# A nanobody against peroxiredoxin

A glycine in a surface loop of peroxiredoxin has no side chain to offer a binder, only bare backbone for hydrogen bonding. Together with the neighbouring loop residues and flanking helices, it forms the site for the nanobody studied here. All structures and binding effects are computed rather than measured, so they may be mistaken.

Target sequence: MDLAGRRFGLMLSTDPAHPNLQTAIGLSSAALTRGADVYLYLIDDGVAAVEDPRVQGLAERGAKLFVCAYGCQKRRLPLSERATNCGLVVLTDVINGTERFLALN

Starting nanobody: EVQLVESGGGLVQAGGSLRLSCAASGFTIDHLQMYWYRQAPGKQRVVVASIFPDGLTVYSNSVKGRFTISRDNAKNTVYLQMNSLKPEDTAVYYCARDLAGSLPLNLHWGQGTQVTVSS

Here is the predicted structure of the unmutated complex.
Amino acid sequence: MDLAGRRFGLMLSTDPAHPNLQTAIGLSSAALTRGADVYLYLIDDGVAAVEDPRVQGLAERGAKLFVCAYGCQKRRLPLSERATNCGLVVLTDVINGTERFLALN
Amino acid sequence: EVQLVESGGGLVQAGGSLRLSCAASGFTIDHLQMYWYRQAPGKQRVVVASIFPDGLTVYSNSVKGRFTISRDNAKNTVYLQMNSLKPEDTAVYYCARDLAGSLPLNLHWGQGTQVTVSS
């Protein structure tokens, strides 16, 4: 695997109708196929994508899925039981701990 | 040494109430977002509630309207008031905080307290 043991991070801040969702899914899937450890962090409007079957499919393939609890609170969305609900401290750990980090705003 | 110690669990009949406590030591909760998680037998730990430093709260659908998370910064303690308990609420309940660190990331949580709801 070209990326075995490498950590790849993505942040998604746009709503599920924005093209960024498909981009995040595609990049995460490609990285997982190449053996990378994938960290996907949903923030702002992106928190609404947490229950999307394609996003959950990435988590089932081993991607680490994080959701900003503050983003959920502000949008009156419930906390998802199928993701790690956390705050911005975790986002900084994802940024600092991955070899490549991409923000999809 | 950072510790979170949960207490207040026990056996309760369906429809009943319990109040869980989470005492923090080795750090202050004043500026931290705090969480309650639970783990039912054979299941993964899942979030049930969170409270922000300013007192705003957010809940999972499974507990919204029945559980209330609160904080008392002077006592360095977080609470979970659980009302209208159901057998599905049977789980070990954990208090948690975000912990800055390196990947792979883990939340910091305590030993947990058992809640058993009988029908």

Residues are numbered sequentially along each chain, without an antibody numbering scheme.

In the starting model, binder Y35 and D98 hydrogen-bond to the backbone of that glycine, G87, and binder Y37 to the backbone of target N85. The nanobody's CDR2 loop covers the target helix bearing A69, Y70 and Q73, while CDR3 lies against the helix bearing V89, V90 and D93. Each mutant is made from the current lead, the best design so far, which at first is the starting nanobody.

## The central loop and its flanks

Y35Q + G101N + L105Y leaves predicted affinity about the same. In CDR1, Y35 rests on target C86 and bonds to G87, whereas glutamine bonds to the backbone of target N85. Binder N101 keeps a backbone hydrogen bond to target D93, and binder Y105 adds target T84 to the leucine's contacts with F66 and V90. Binder V47 loses touch with target N85. Gains and losses may cancel, and the current lead stays.

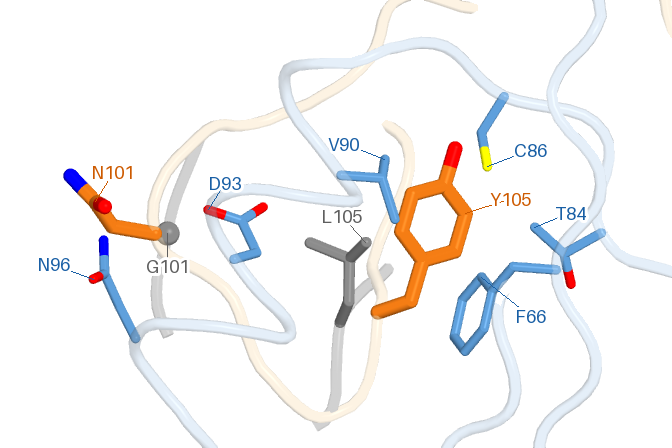
Binder replacements L105Y and G101N, with old side chains in gray, new ones in orange, and target residues including F66, T84, V90 and D93 in blue. Each close-up shows one of several predicted models, with close polar atoms joined by dashes; some don't hold up in repeat predictions, and the text doesn't count them.

The S50H mutant is predicted to bind far worse. This CDR2 serine only grazes target L79, and with histidine there is no reliable model of the complex. A plausible inference is that the space is too tight for a ring.

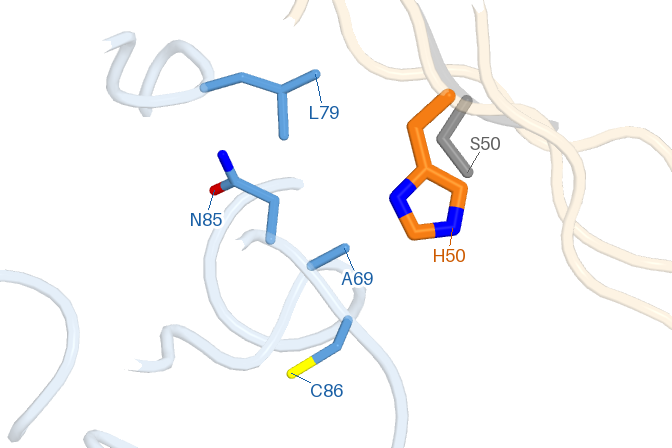
S50H beside target A69, L79, N85 and C86.

With A100P, predicted binding is essentially unchanged. The CDR3 alanine lightly brushes target V89 and D93, while proline sits against V89. That small nonpolar contact seems to add little, and the replacement is not kept.

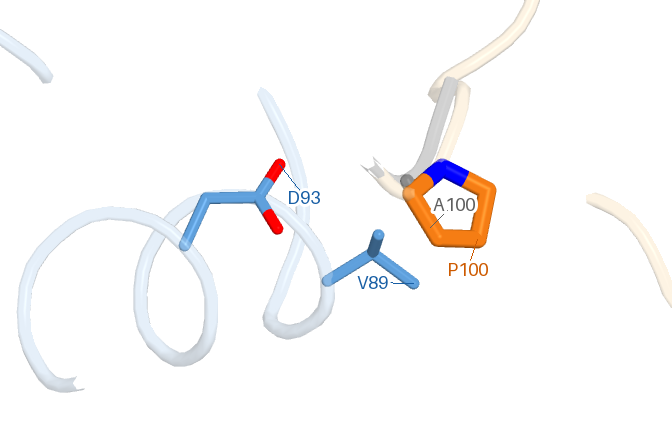
A100P with target V89 and D93.

F52Y + D98R + L103I is expected to hurt binding greatly. In the current lead, F52 covers target A69, Y70 and Q73, D98 bonds to target G87, and L103 lies among target R7, Y39, D93, V94 and G97. The mutant cannot be placed on the target with confidence, and this result alone does not show which replacement is responsible.

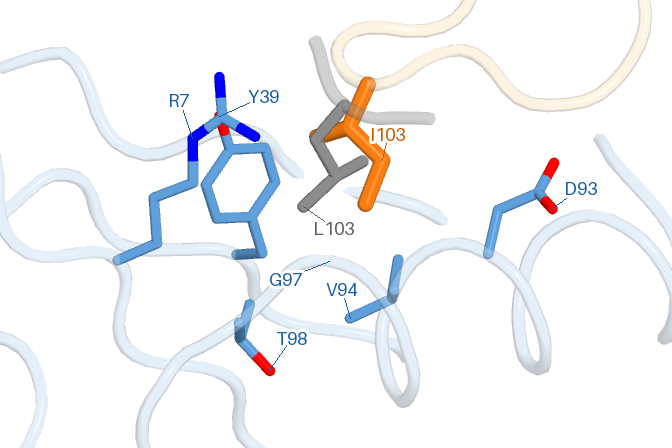
L103I among target R7, Y39, D93, V94 and G97.

L56M makes no appreciable difference to predicted affinity. Leucine and methionine both lean on target Q73, suggesting that either nonpolar chain can serve at this CDR2 position. Leucine stays.

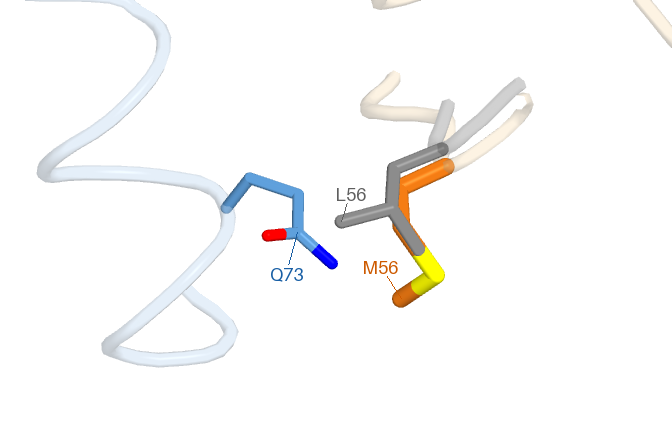
L56M next to target Q73.

The G101A mutant is predicted to bind about as well as the current lead, which stands. Both glycine and alanine reach target D93 through a backbone hydrogen bond, which probably explains why an added methyl group matters so little.

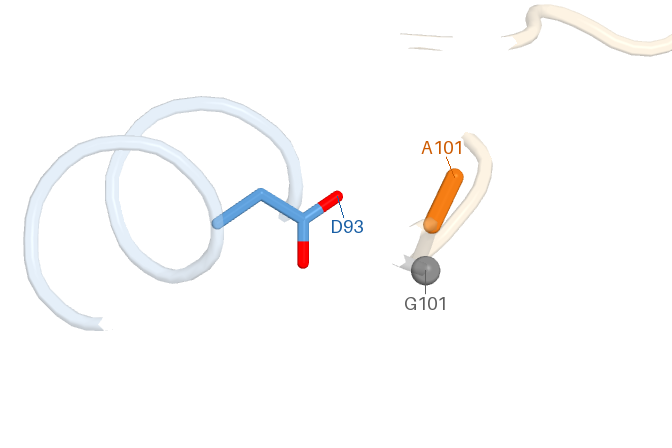
G101A next to target D93.

For F52L + V58S + A100N, predicted affinity is level with the current lead. The smaller L52 gives up target A69 but holds Y70 and Q73, and binder S58 gives up target C72 but holds Q73 and L79. Binder N100 turns alanine's light contact into hydrogen bonds with target T92 and D93, while binder Q33, S50 and the backbone of L56 gain bonds to target Q73. Polar gains may offset the lost packing. None of these replacements is carried forward.

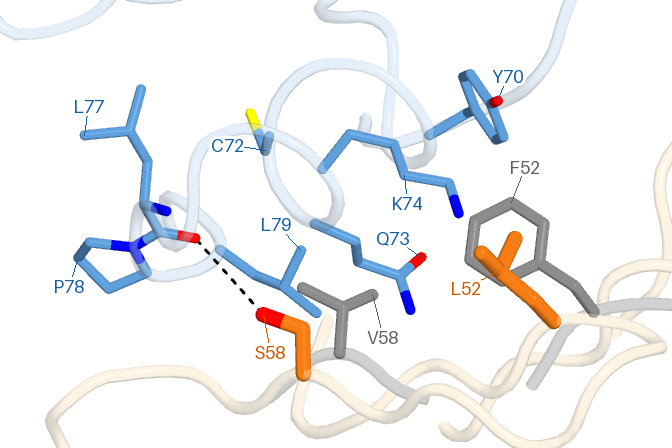
V58S and F52L with target Y70, C72, Q73 and L79.

S50F makes predicted binding much weaker. Serine's glancing contact with target L79 gives way to a complex with no dependable arrangement. As with histidine, crowding by a ring is the likely cause.

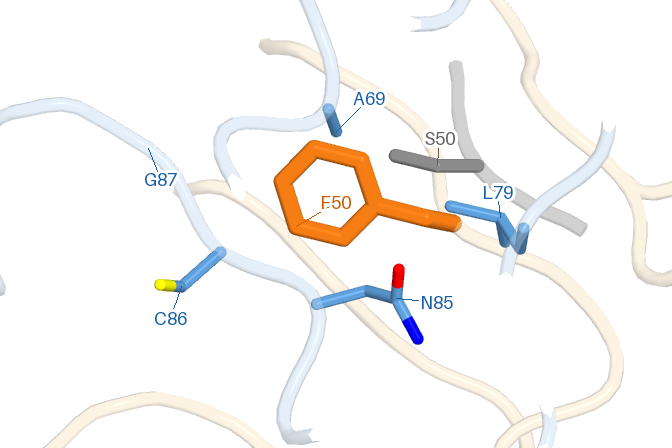
S50F near target A69, L79, N85, C86 and G87.

## The backbone around target G87

With D98E, predicted affinity is higher. Aspartate bonds only to the backbone of target G87. Glutamate keeps that bond, adds one to the backbone of target V90, and fits against C86, G87, V89 and V90, although binder Y35 loses its bond to G87 in this model. Backbone NH groups in the first turn of a helix are good partners for a carboxylate, and the extra methylene probably brings them within reach. This mutant becomes the current lead.

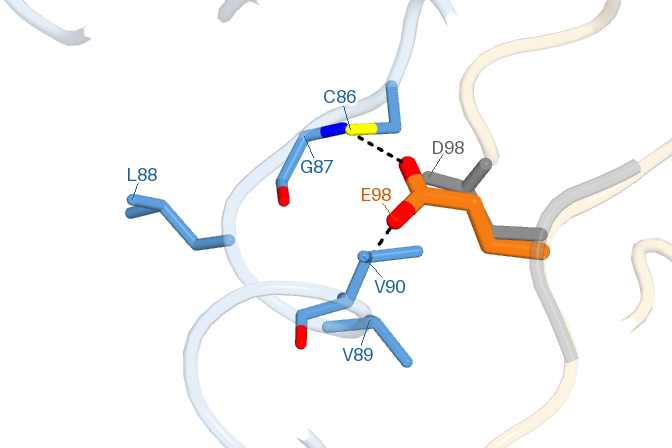
D98E with target C86, G87, L88, V89 and V90.

## The CDR2 face

The V58L mutant is predicted to bind worse. Valine touches target Q73 and L79 in the current lead, and leucine extends to A69 and C72 as well. Elsewhere, however, binder Y35 comes off target C86, binder Y37 loses its bond to target N85, and binder E98 no longer presses against target G87. The longer side chain may gain local contact by levering the nanobody away from the central loop.

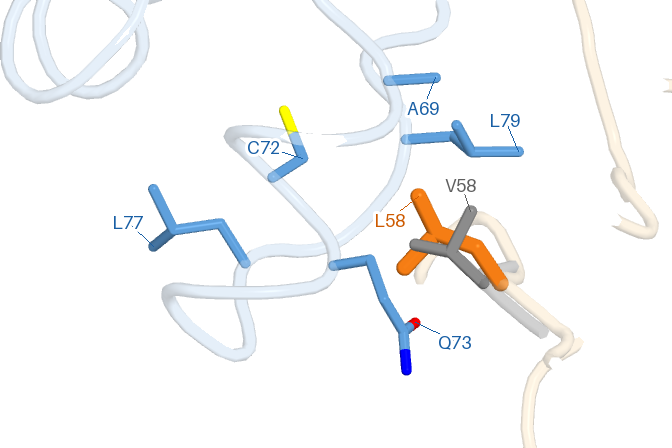
V58L among target A69, C72, Q73, L77 and L79.

Y59L lowers predicted affinity. Tyrosine and leucine make the same backbone-to-backbone hydrogen bond with target L79, so the contacts do not explain the loss.

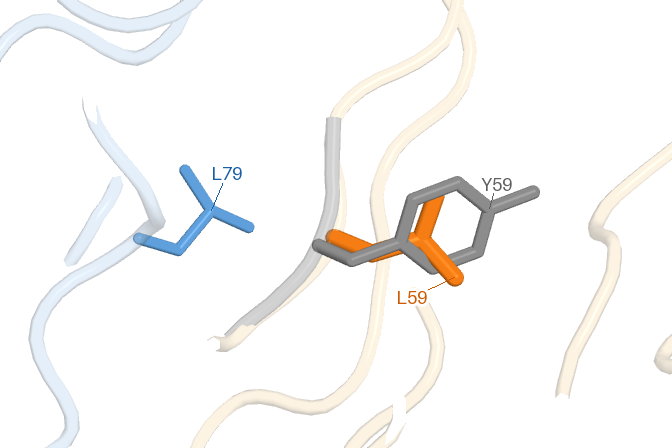
Y59L beside target L79.

The F52Y mutant is expected to be a much weaker binder. Phenylalanine lies against target A69, Y70 and Q73, but tyrosine yields no trustworthy bound structure. Its added hydroxyl may lack room or a hydrogen-bonding partner. This replacement could account for the earlier result with F52Y + D98R + L103I, leaving the effects of the other two unknown.

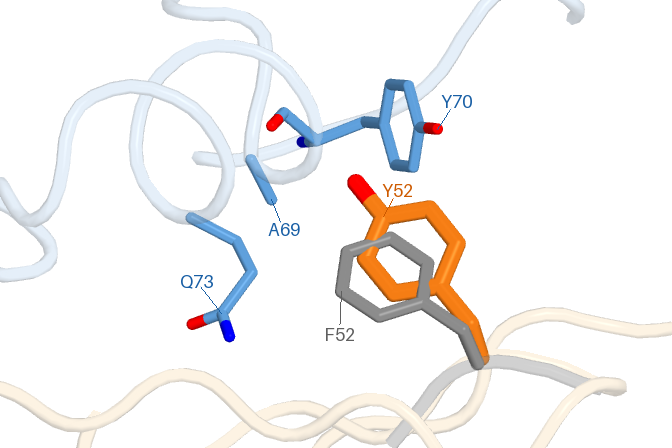
F52Y with target A69, Y70 and Q73.

S50F, now made in the lead carrying E98, again gives far lower predicted affinity. Serine just reaches target L79, and phenylalanine leaves the nanobody's placement uncertain. The apparent size limit at binder position 50 persists.

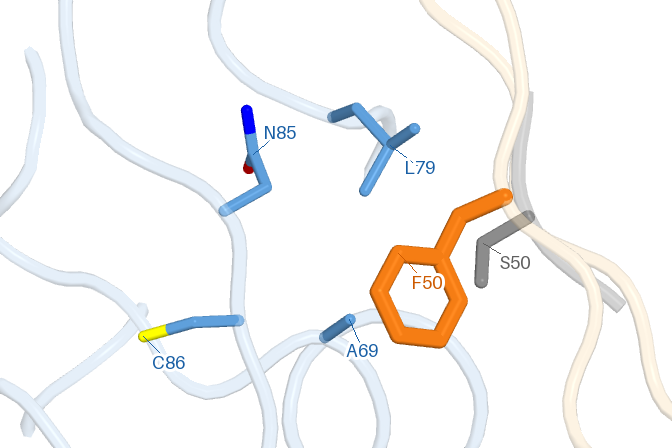
S50F beside target A69, L79, N85 and C86.

## CDR3 and the neighbouring CDR1

L99D is expected to hurt binding. Neither leucine nor aspartate does more than skim target V89 and D93, but binder E98 loses its bond to the backbone of target V90. A new negative charge near both binder E98 and target D93 may disturb the loop through repulsion.

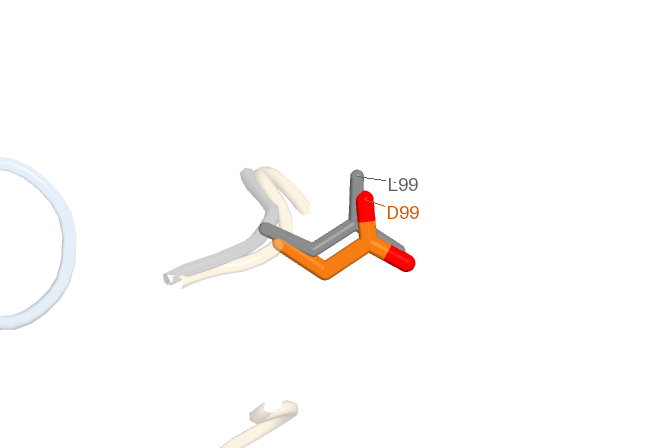
L99D, with no target residue near enough to be drawn.

For L105T, predicted binding is stronger. Leucine contacts target F66 and V90, whereas threonine contacts only V90, so the contacts alone do not explain the gain. A short, branched, more polar side chain may suit the shape or exposure of CDR3 here. T105 joins E98 in the current lead.

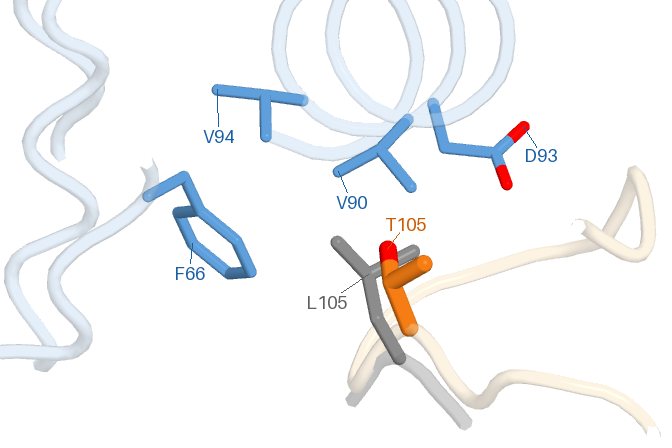
L105T with target F66, V90, D93 and V94.

The Y35V mutant is predicted to bind much worse. In the current lead, tyrosine rests on target C86 and once more bonds to the G87 backbone, while valine makes no lasting contact. Binder Y37 and V47 lose their hold on target N85, and binder F52 exchanges target Q73 for C86. New bonds from binder Q33 to target N85 and from binder D54 to target Y70 apparently fail to compensate. Valine probably cannot anchor the central loop as tyrosine does, or as glutamine may have done in the first mutant.

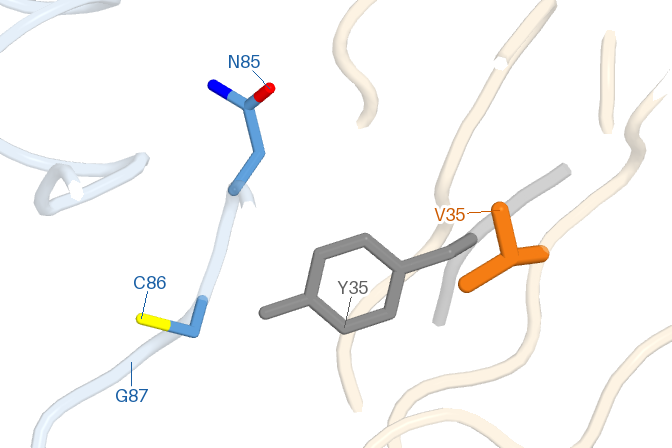
Y35V facing target N85, C86 and G87.

A100P + N106P + L107F raises predicted affinity and gives the new current lead. Binder P100 settles against target V89, which alanine only brushed. Binder positions 106 and 107 previously had no stable contact, but now P106 meets target V90 and F107 covers target T84 and C86. The rest of CDR3 adjusts: S102 gains a backbone bond to target D93 and P104 reaches target Y39, while L103 releases target R7 and G97, and T105 leaves target V90. The prolines may stiffen the loop while phenylalanine buries more surface. A100P alone was neutral in the starting design, and no single replacement can be credited here.

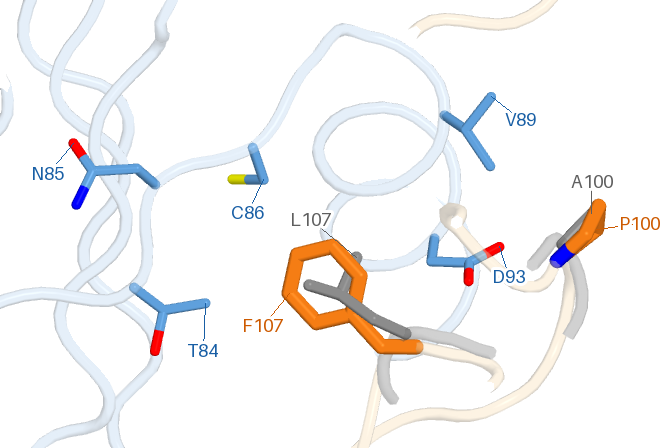
L107F and A100P with target T84, N85, C86, V89 and D93.

## The whole interface

The best design carries D98E + A100P + L105T + N106P + L107F. It is predicted to bind far better than the starting nanobody, and its interface is modelled with confidence.

Final sequence: EVQLVESGGGLVQAGGSLRLSCAASGFTIDHLQMYWYRQAPGKQRVVVASIFPDGLTVYSNSVKGRFTISRDNAKNTVYLQMNSLKPEDTAVYYCARELPGSLPTPFHWGQGTQVTVSS

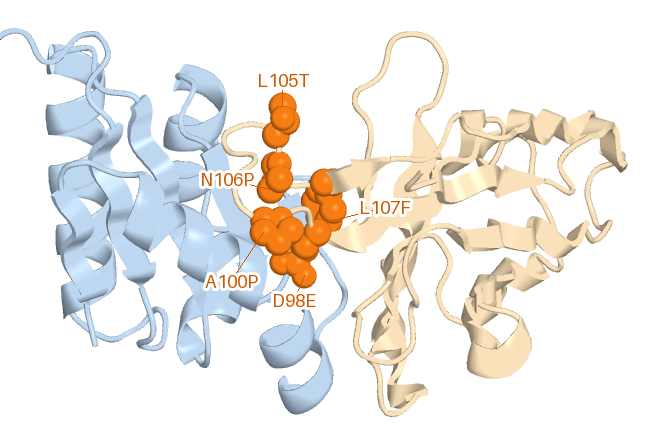
The final complex, with the target in pale blue, the binder in pale orange, and side chains that differ from the start as orange spheres.

The predictions favor a binder that satisfies the target's exposed backbone from N85 to V90. Binder Y35 and Y37 supply hydrogen bonds there, and glutamate at 98 reaches further than aspartate. Around this core, they favor a CDR3 with threonine at 105 and the combination of P100, P106 and F107 against target V89, V90, T84 and C86. Binder L103 covers target Y39 and V94, and the loop's backbone bonds to target D93.

On the CDR2 side, the favored design keeps a small serine at 50, phenylalanine at 52, a compact valine at 58 and tyrosine at 59, while position 56 accepts leucine or methionine. The binder changes to avoid, judging by the predictions, are a ring at 50, tyrosine at 52, leucine at 58 or 59, aspartate at 99, and a short nonpolar side chain at 35. Extra contact on the flanks is not expected to help if it loosens the hold on the target's central loop.